Reading a VHH interface on archaeal ribosomal protein S9, one substitution at a time

The residue to look at first here is a glutamine. It sits on a helix of the target, among methionine, leucine and isoleucine side chains, with lysines, arginines and glutamates around the edges. A binder therefore has to satisfy a polar group in the middle of a greasy patch and deal with charge at the rim.

The target is 30S ribosomal protein S9 from Archaea, a component of the small ribosomal subunit. The binder is a nanobody (VHH). Both chains are numbered straight through from the first residue shown, so the binder numbers follow no antibody scheme.

Target sequence: MAKKTGKDTISTGKKKTATARASFKEGKGEVRINSHPLEQWGSDYERGIIMEPLQIAQSYISNCDISVNVIGGGRMGQAVATRTAIARGIYKWSKNNEKLRQAFLEYDNKLLAGDSRLKEACKPGRSKARARRQKSYR

Starting binder: QVQLQESGGGLVQAGGSLRLSCVASGRTLSNDTMVWFRQAPGKERKFVAAIFLRVRFYAESVKGRFTISRDNAKNTVHLQMNSLKPEDTAVYYCHSDYILEKEEYWGKGTQVTVSS

The two are predicted to dock like this:
Amino acid sequence: MAKKTGKDTISTGKKKTATARASFKEGKGEVRINSHPLEQWGSDYERGIIMEPLQIAQSYISNCDISVNVIGGGRMGQAVATRTAIARGIYKWSKNNEKLRQAFLEYDNKLLAGDSRLKEACKPGRSKARARRQKSYR
Amino acid sequence: QVQLQESGGGLVQAGGSLRLSCVASGRTLSNDTMVWFRQAPGKERKFVAAIFLRVRFYAESVKGRFTISRDNAKNTVHLQMNSLKPEDTAVYYCHSDYILEKEEYWGKGTQVTVSS
């Protein structure tokens, strides 16, 4: 498992007792959660939660494969933990791109949970139009 | 500049099938959220189906009858419409959303008419 050094991006996310760990490597845009393709994981609602950072950051993931291992908690907690791990990992993958960080926080200040420096200063910029488009698919 | 062009609409009898296509130019669609909407005369535009990566979403009224798919090699999104009903009659629009850049694009629409 730990054979590819120096190029993999690793991130974590947590919600209640659920803990997610995401790894990022060059690839073709595959997303797997506990070895299942994203399209087969959970309910439509839970998948929609996980897709939020992916849709915002779509230009950064086209040649990246994302693998998430998530344990603990309930299915909803796992979805939220996974969302956080993916958002944090994409941010690192983008080499801490500030435009991307602001887009995440504009959408939902909880996407990067645990970054206290950004927690509420960006809250008024959260756009219902962008969130509405994402959520209306469910 | 990005342009979306729908095709595949037409007149079909109830129970028939049509395959809509939306071809993009000016940008690769592979990671875009691609959506089909439809608008019946005198009504608001309504969601039909969406695809992002390999994840697919459908309006309840079309689940089991319509299938959205993406062909990245041809920069094209398809909507396979089976078991068509008169209430599926509408102009169908292809929509692309590029959230980070705050860009969205609409096709001009293609008419689908389902006769009894």

Every structure and every binding outcome below is computed by a model; none of it was measured.

That glutamine is Q58 of the target. In the starting design, binder residues N31, D32, F52, D97 and Y98 all contact it. F52 also reaches the target's M51, L54 and Q55, I99 covers Q55 and I56, and E101 forms a salt bridge with K99. Each round changes the reference, meaning the best design so far.

Round one is I99L, in CDR3. The I99L variant is predicted to lose a great deal of affinity for the target, so the start remains the reference. I99 lies against the target's Q55 and I56, whereas L99 gets no reliable placement. The two side chains are similar in size and greasiness, so the contacts don't explain so large a drop.

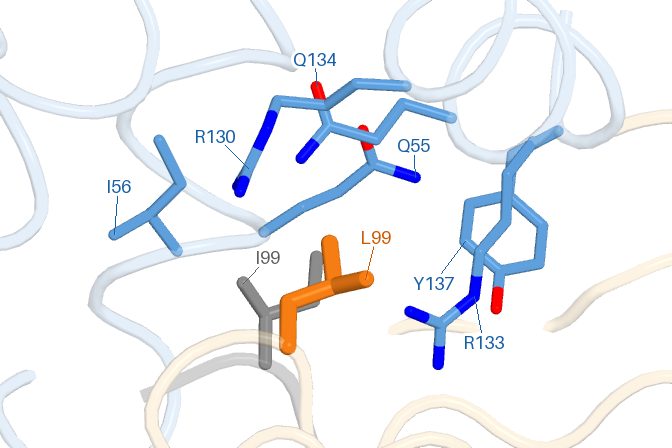
Close-up of I99L, with the old side chain in gray, the new one in orange and target residues Q55, I56, R130, R133, Q134 and Y137 in blue. Each close-up shows one of several predicted models, with close polar atoms joined by dashes; the description keeps to bonds found in a majority of the models.

Round two is F57M, in CDR2. Set against the reference, the F57M variant is predicted to be a stronger binder, and it becomes the new reference. F57 touches the target's M51; M57 touches both M51 and R47. The pose shifts, bringing N31 to S59 and L53 to Q58 and S62, while R54 leaves E39. A slimmer, non-aromatic side chain probably suits this spot.

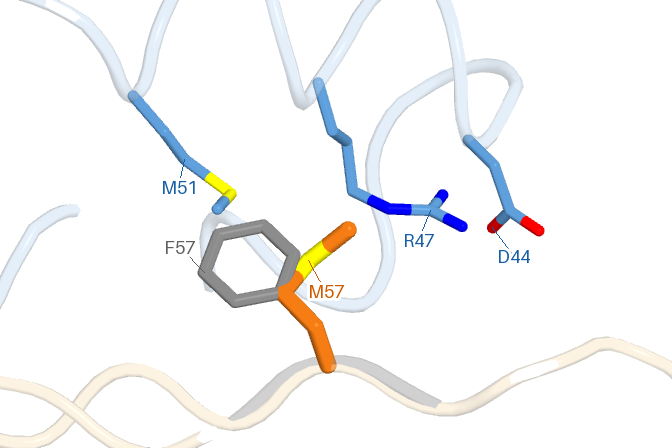
Close-up of F57M, the old binder laid onto the new pose, with target residues D44, R47 and M51.

Round three is L100Y, in CDR3. With L100Y in place, the target is predicted to be engaged far worse than by the reference, which stays. L100 rests on the target's Y60 and K99, and Y100 has no dependable position there. Tyrosine's extra bulk and polar hydroxyl may fit this pocket poorly.

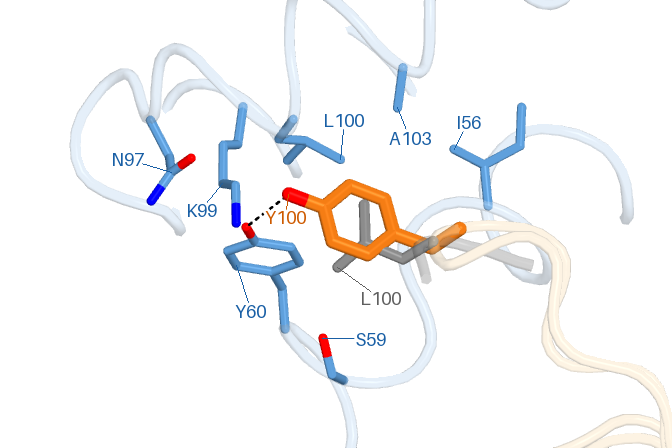
Close-up of L100Y, with target residues I56, S59, Y60, N97, K99, L100 and A103.

Round four combines D32N + F52L + R54K + D97Y. The predicted affinity of this combination trails that of the reference by a wide margin, and the reference is kept. L52 still covers the target's M51, L54, Q55 and Q58. R54 hydrogen-bonds to the backbone of K28, but K54 loses that bond and leaves its positive charge near K28's. N32 touches Q58 as lightly as D32 does, and Y97 adds only a light touch there. The lysine swap looks unfavorable, but four changes at once leave the blame unassigned.

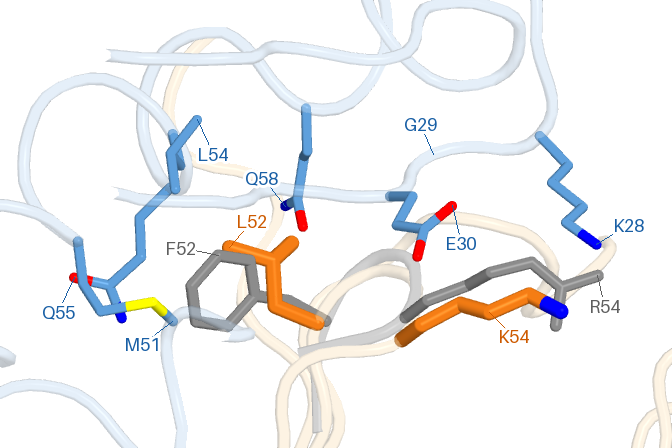
Close-up of F52L and R54K, with target residues K28, G29, E30, M51, L54, Q55 and Q58.

Round five is N31P, in CDR1. The N31P variant is predicted to lose much of its affinity for the target, and the reference stands. N31 sits against the target's S59. P31 contacts both Q58 and S59 and gains a backbone hydrogen bond to Q58, so the local picture looks fine. The losses are elsewhere: R54 drops its bond to K28's backbone and M57 leaves R47. Losing a polar side chain beside Q58 may also matter, though the contacts don't settle it.

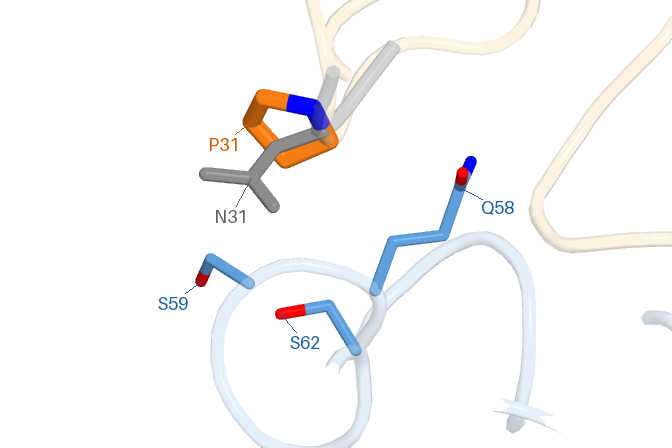
Close-up of N31P, with target residues Q58, S59 and S62.

Round six combines F52L + R54K + R56K + E101G. Set against the reference, this variant is predicted to be a far weaker binder, and it is not carried forward. None of the four new residues can be placed with confidence. In the reference, F52 fills the patch around Q58, R54 holds K28, R56 makes slight contact with E39, and E101 pairs with K99. Glycine cannot supply the charge for that last pairing, a likely cost, though this round can't isolate it.

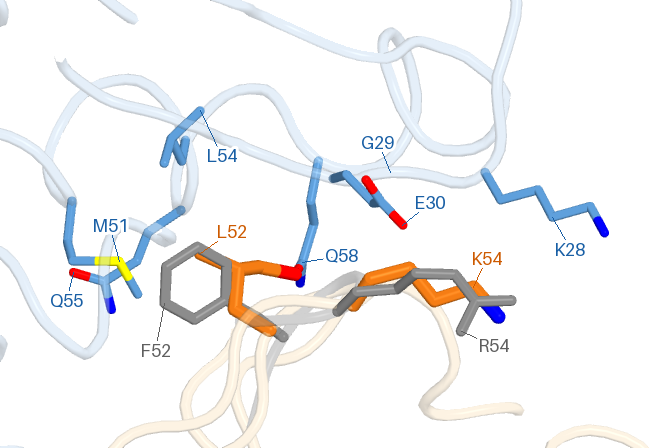
Close-up of F52L and R54K, with target residues K28, G29, E30, M51, L54, Q55 and Q58.

Round seven combines V35L + L53F + R54A + M57F, which puts the starting phenylalanine back at 57. With these in place, the target is predicted to be engaged far worse than by the reference, which remains. L53 lies against the target's Q58, I61 and S62, R54 holds K28, M57 covers R47 and M51, and V35 has no lasting contact. No replacement settles into a trustworthy pose. Alanine is too short and uncharged to stand in for arginine, but the four effects can't be separated.

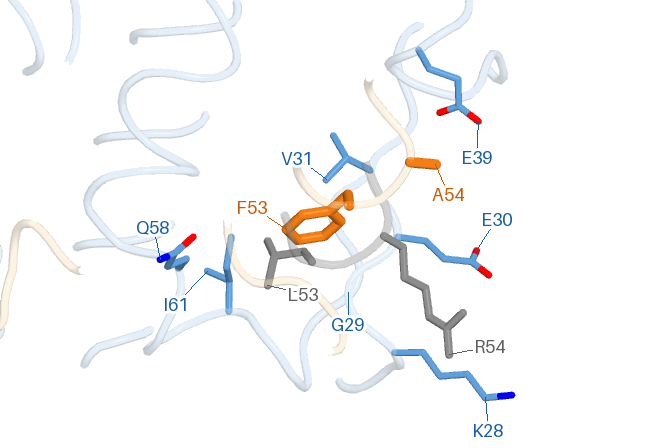
Close-up of L53F and R54A, with target residues K28, G29, E30, V31, E39, Q58 and I61.

Round eight is F52D, in CDR2. The predicted affinity conferred by F52D falls far below that of the reference, so nothing changes. F52 spreads over the target's M51, L54, Q55 and Q58, and D52 finds no stable arrangement. The likely reason is simple: a small, negatively charged group is a poor substitute for an aromatic ring against methionine and leucine.

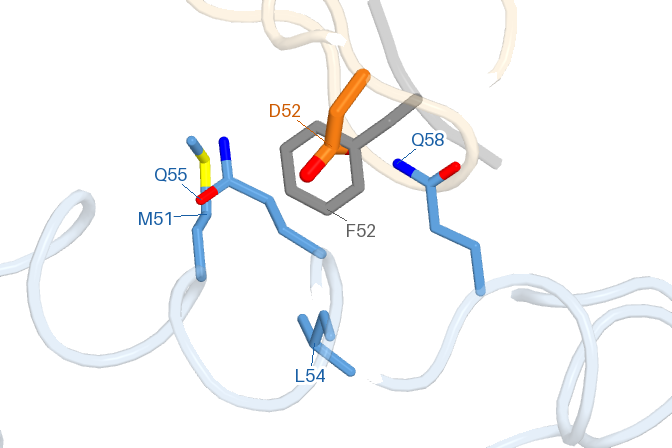
Close-up of F52D, with target residues M51, L54, Q55 and Q58.

Round nine is I99L again, now alongside M57. This time the I99L variant is predicted to gain affinity for the target, and it becomes the new reference. L99 keeps the contacts of I99 with Q55 and I56. M57 moves from R47 to Y137 of the target, and L100 lets go of K99. Nothing in that list clearly accounts for the gain. The background differs from round one only at position 57, so the value of L99 appears to depend on its surroundings.

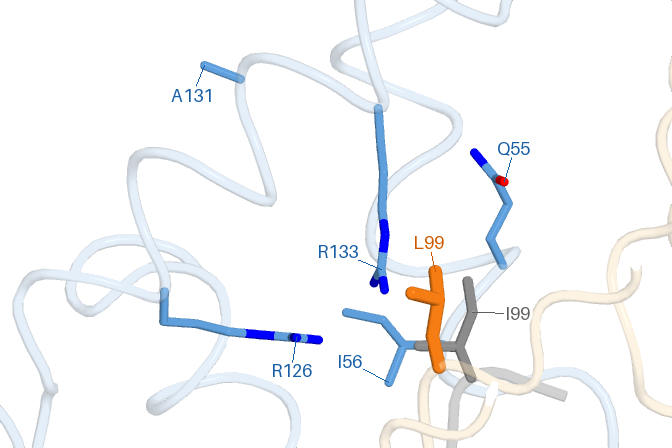
Close-up of I99L, with target residues Q55, I56, R126, A131 and R133.

Round ten combines D32S + T33S + D97N + L100F. Set against the reference, this variant is predicted to be a far weaker binder, and it is dropped. In the reference, T33 hydrogen-bonds to the target's Q55 and Q58, L100 rests on Y60 and L100, D32 grazes Q58, and D97 has no steady partner. The model commits to no placement for the replacements. An aromatic ring at 100 may be too bulky, but the combination hides which change does the damage.

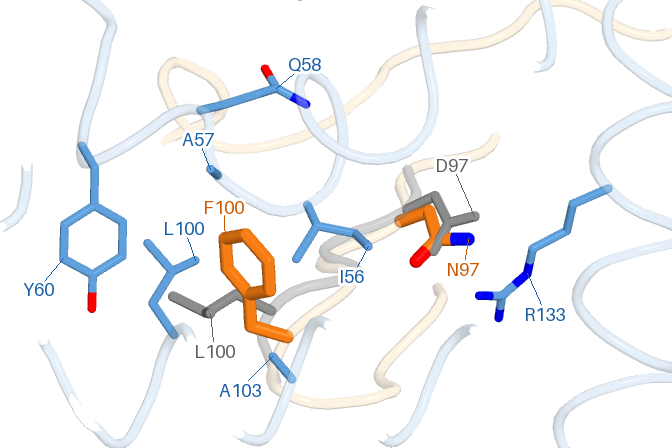
Close-up of L100F and D97N, the variant laid onto the earlier design's pose, with target residues I56, A57, Q58, Y60, L100, A103 and R133.

Round eleven is R54G, in CDR2. With R54G in place, the target is predicted to be engaged far worse than by the reference, which is retained. R54 lies along the target's K28 and G29, while G54 manages only a faint contact with E39. Removing the whole side chain probably costs the binder its grip on that loop.

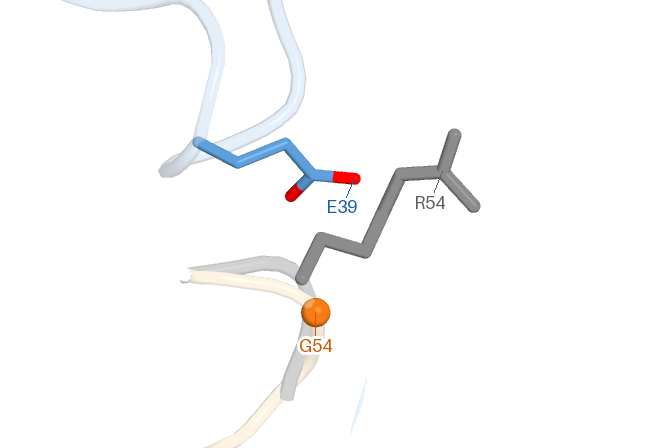
Close-up of R54G, the old binder laid onto the new pose, with target residue E39.

Round twelve is D32V, in CDR1. The predicted affinity conferred by D32V trails that of the reference by a large margin, and the reference holds. Both D32 and V32 only brush Q58. Around them, T33 gains a backbone hydrogen bond to Q58, but L53 loses Q58 and I61. Valine offers no polarity or charge beside the glutamine, which may contribute, though such slight contact doesn't fully explain the fall.

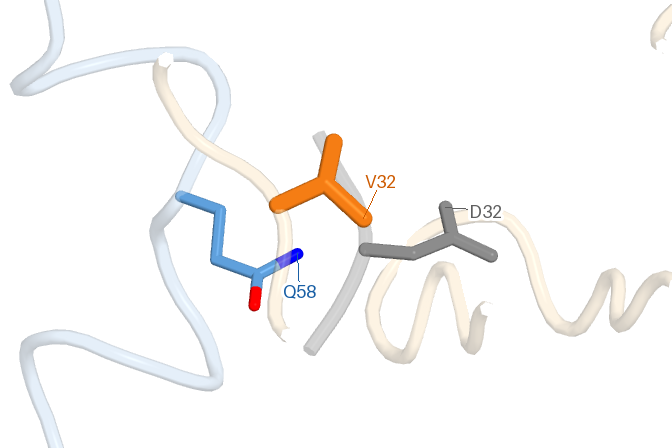
Close-up of D32V, with target residue Q58.

Round thirteen is F52L on its own. The F52L variant is predicted to lose much of its affinity for the target, so the reference is unchanged. L52 touches the same four target residues as F52: M51, L54, Q55 and Q58. Elsewhere, T33 loses its hydrogen bond to Q55, A50 leaves Y137, and the binder's L100 leaves the target's L100. Leucine is smaller and has no ring, so it probably fills the patch less completely.

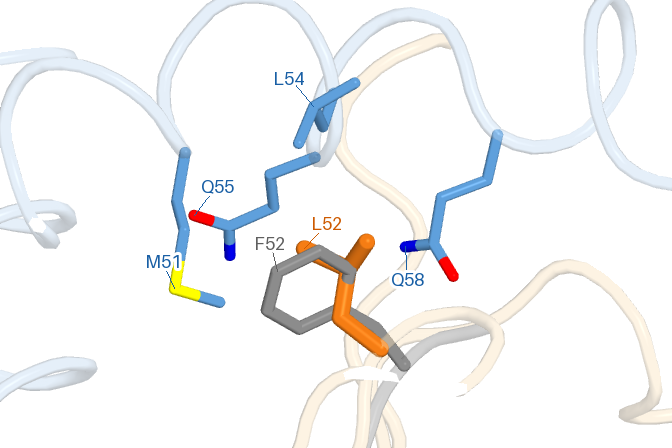
Close-up of F52L, with target residues M51, L54, Q55 and Q58.

Round fourteen combines L29V + V55I + D97I + E101D. Set against the reference, this variant is predicted to be a stronger binder, and all four changes are carried forward. V55 touches the target's E39, and I55 reaches M51 as well. D101 keeps the salt bridge to K99. Positions 29 and 97 have no steady contact before or after. The larger I55 plausibly helps, but the gain belongs to the set.

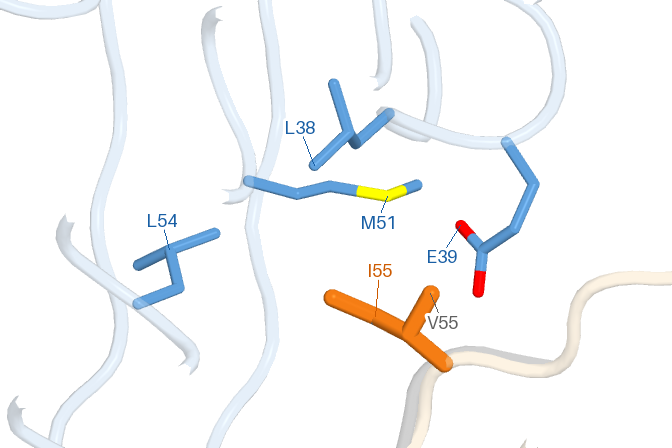
Close-up of V55I, with target residues L38, E39, M51 and L54.

Round fifteen is L100Y again, on the new reference. With L100Y in place, the target is predicted to be engaged worse than by the reference, which stays. Y100 is now placed: it keeps L100's contacts with Y60, K99 and L100, adds A103, and hydrogen-bonds to Y60. The pose shifts, though, and N31 loses Q58. The bulkier side chain may gain locally at the expense of the overall fit.

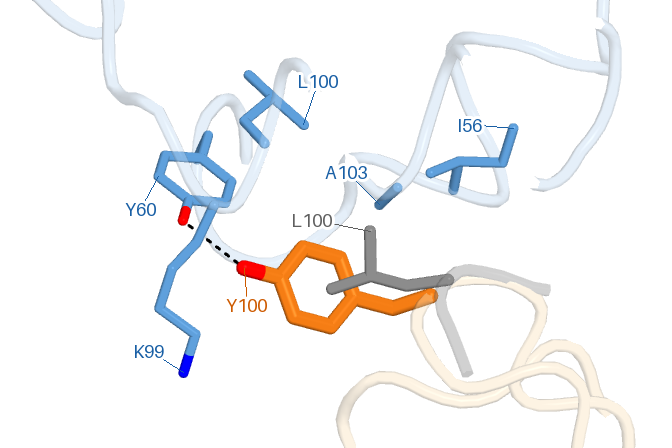
Close-up of L100Y, the old binder laid onto the new pose, with target residues I56, Y60, K99, L100 and A103.

Round sixteen is T33F, in CDR1. The predicted affinity conferred by T33F trails that of the reference by a wide margin, and it is not kept. T33 hydrogen-bonds to the target's Q55 and Q58. F33 lies against M51 and Q55 and keeps only a backbone hydrogen bond to Q58, while N31 loses Q58 and S59. Trading a small polar side chain for a large greasy one probably leaves the glutamines poorly satisfied.

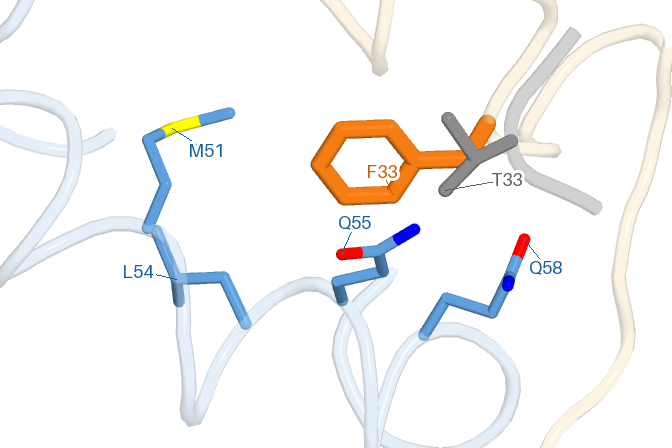
Close-up of T33F, with target residues M51, L54, Q55 and Q58.

The best design overall is therefore the one from round fourteen, carrying F57M, I99L, L29V, V55I, D97I and E101D. It is predicted to bind far better than the start, with a confidently modelled interface.

Final binder: QVQLQESGGGLVQAGGSLRLSCVASGRTVSNDTMVWFRQAPGKERKFVAAIFLRIRMYAESVKGRFTISRDNAKNTVHLQMNSLKPEDTAVYYCHSIYLLDKEEYWGKGTQVTVSS

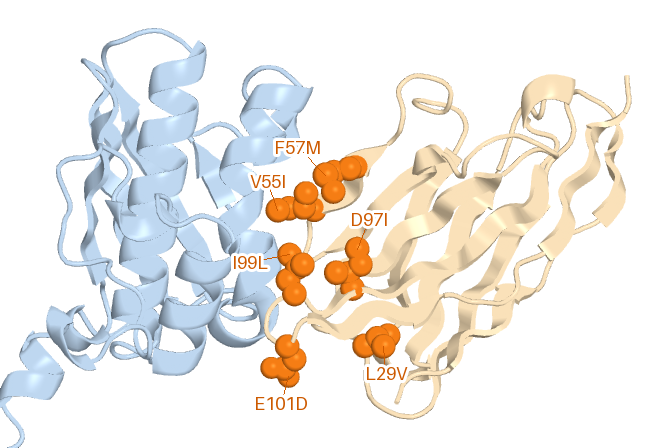
The whole final complex, with the target in pale blue, the binder in pale orange and the side chains that differ from the start as orange spheres.

So what does this target want? The predictions favor a phenylalanine at binder position 52, over the target's M51, L54, Q55 and Q58; leucine and aspartate both fare far worse alone. Beside it, they favor a small polar T33 for Q55 and Q58, with N31 and D32 left as they are. R54 should stay to hold the K28–G29 loop: glycine fails alone, and lysine and alanine appear only in losing combinations. Methionine suits position 57, next to M51. L99 suits Q55 and I56 once M57 is present, but not before. Position 100 favors leucine against Y60, K99 and L100, since tyrosine loses twice and phenylalanine sits in a losing set. An acid at 101 to pair with K99 looks sensible, and isoleucine at 55 looks promising, but neither is tested alone. Avoid charge in the greasy patch, bulk at 33 and 100, and any assumption that a substitution rejected once will fail in every background.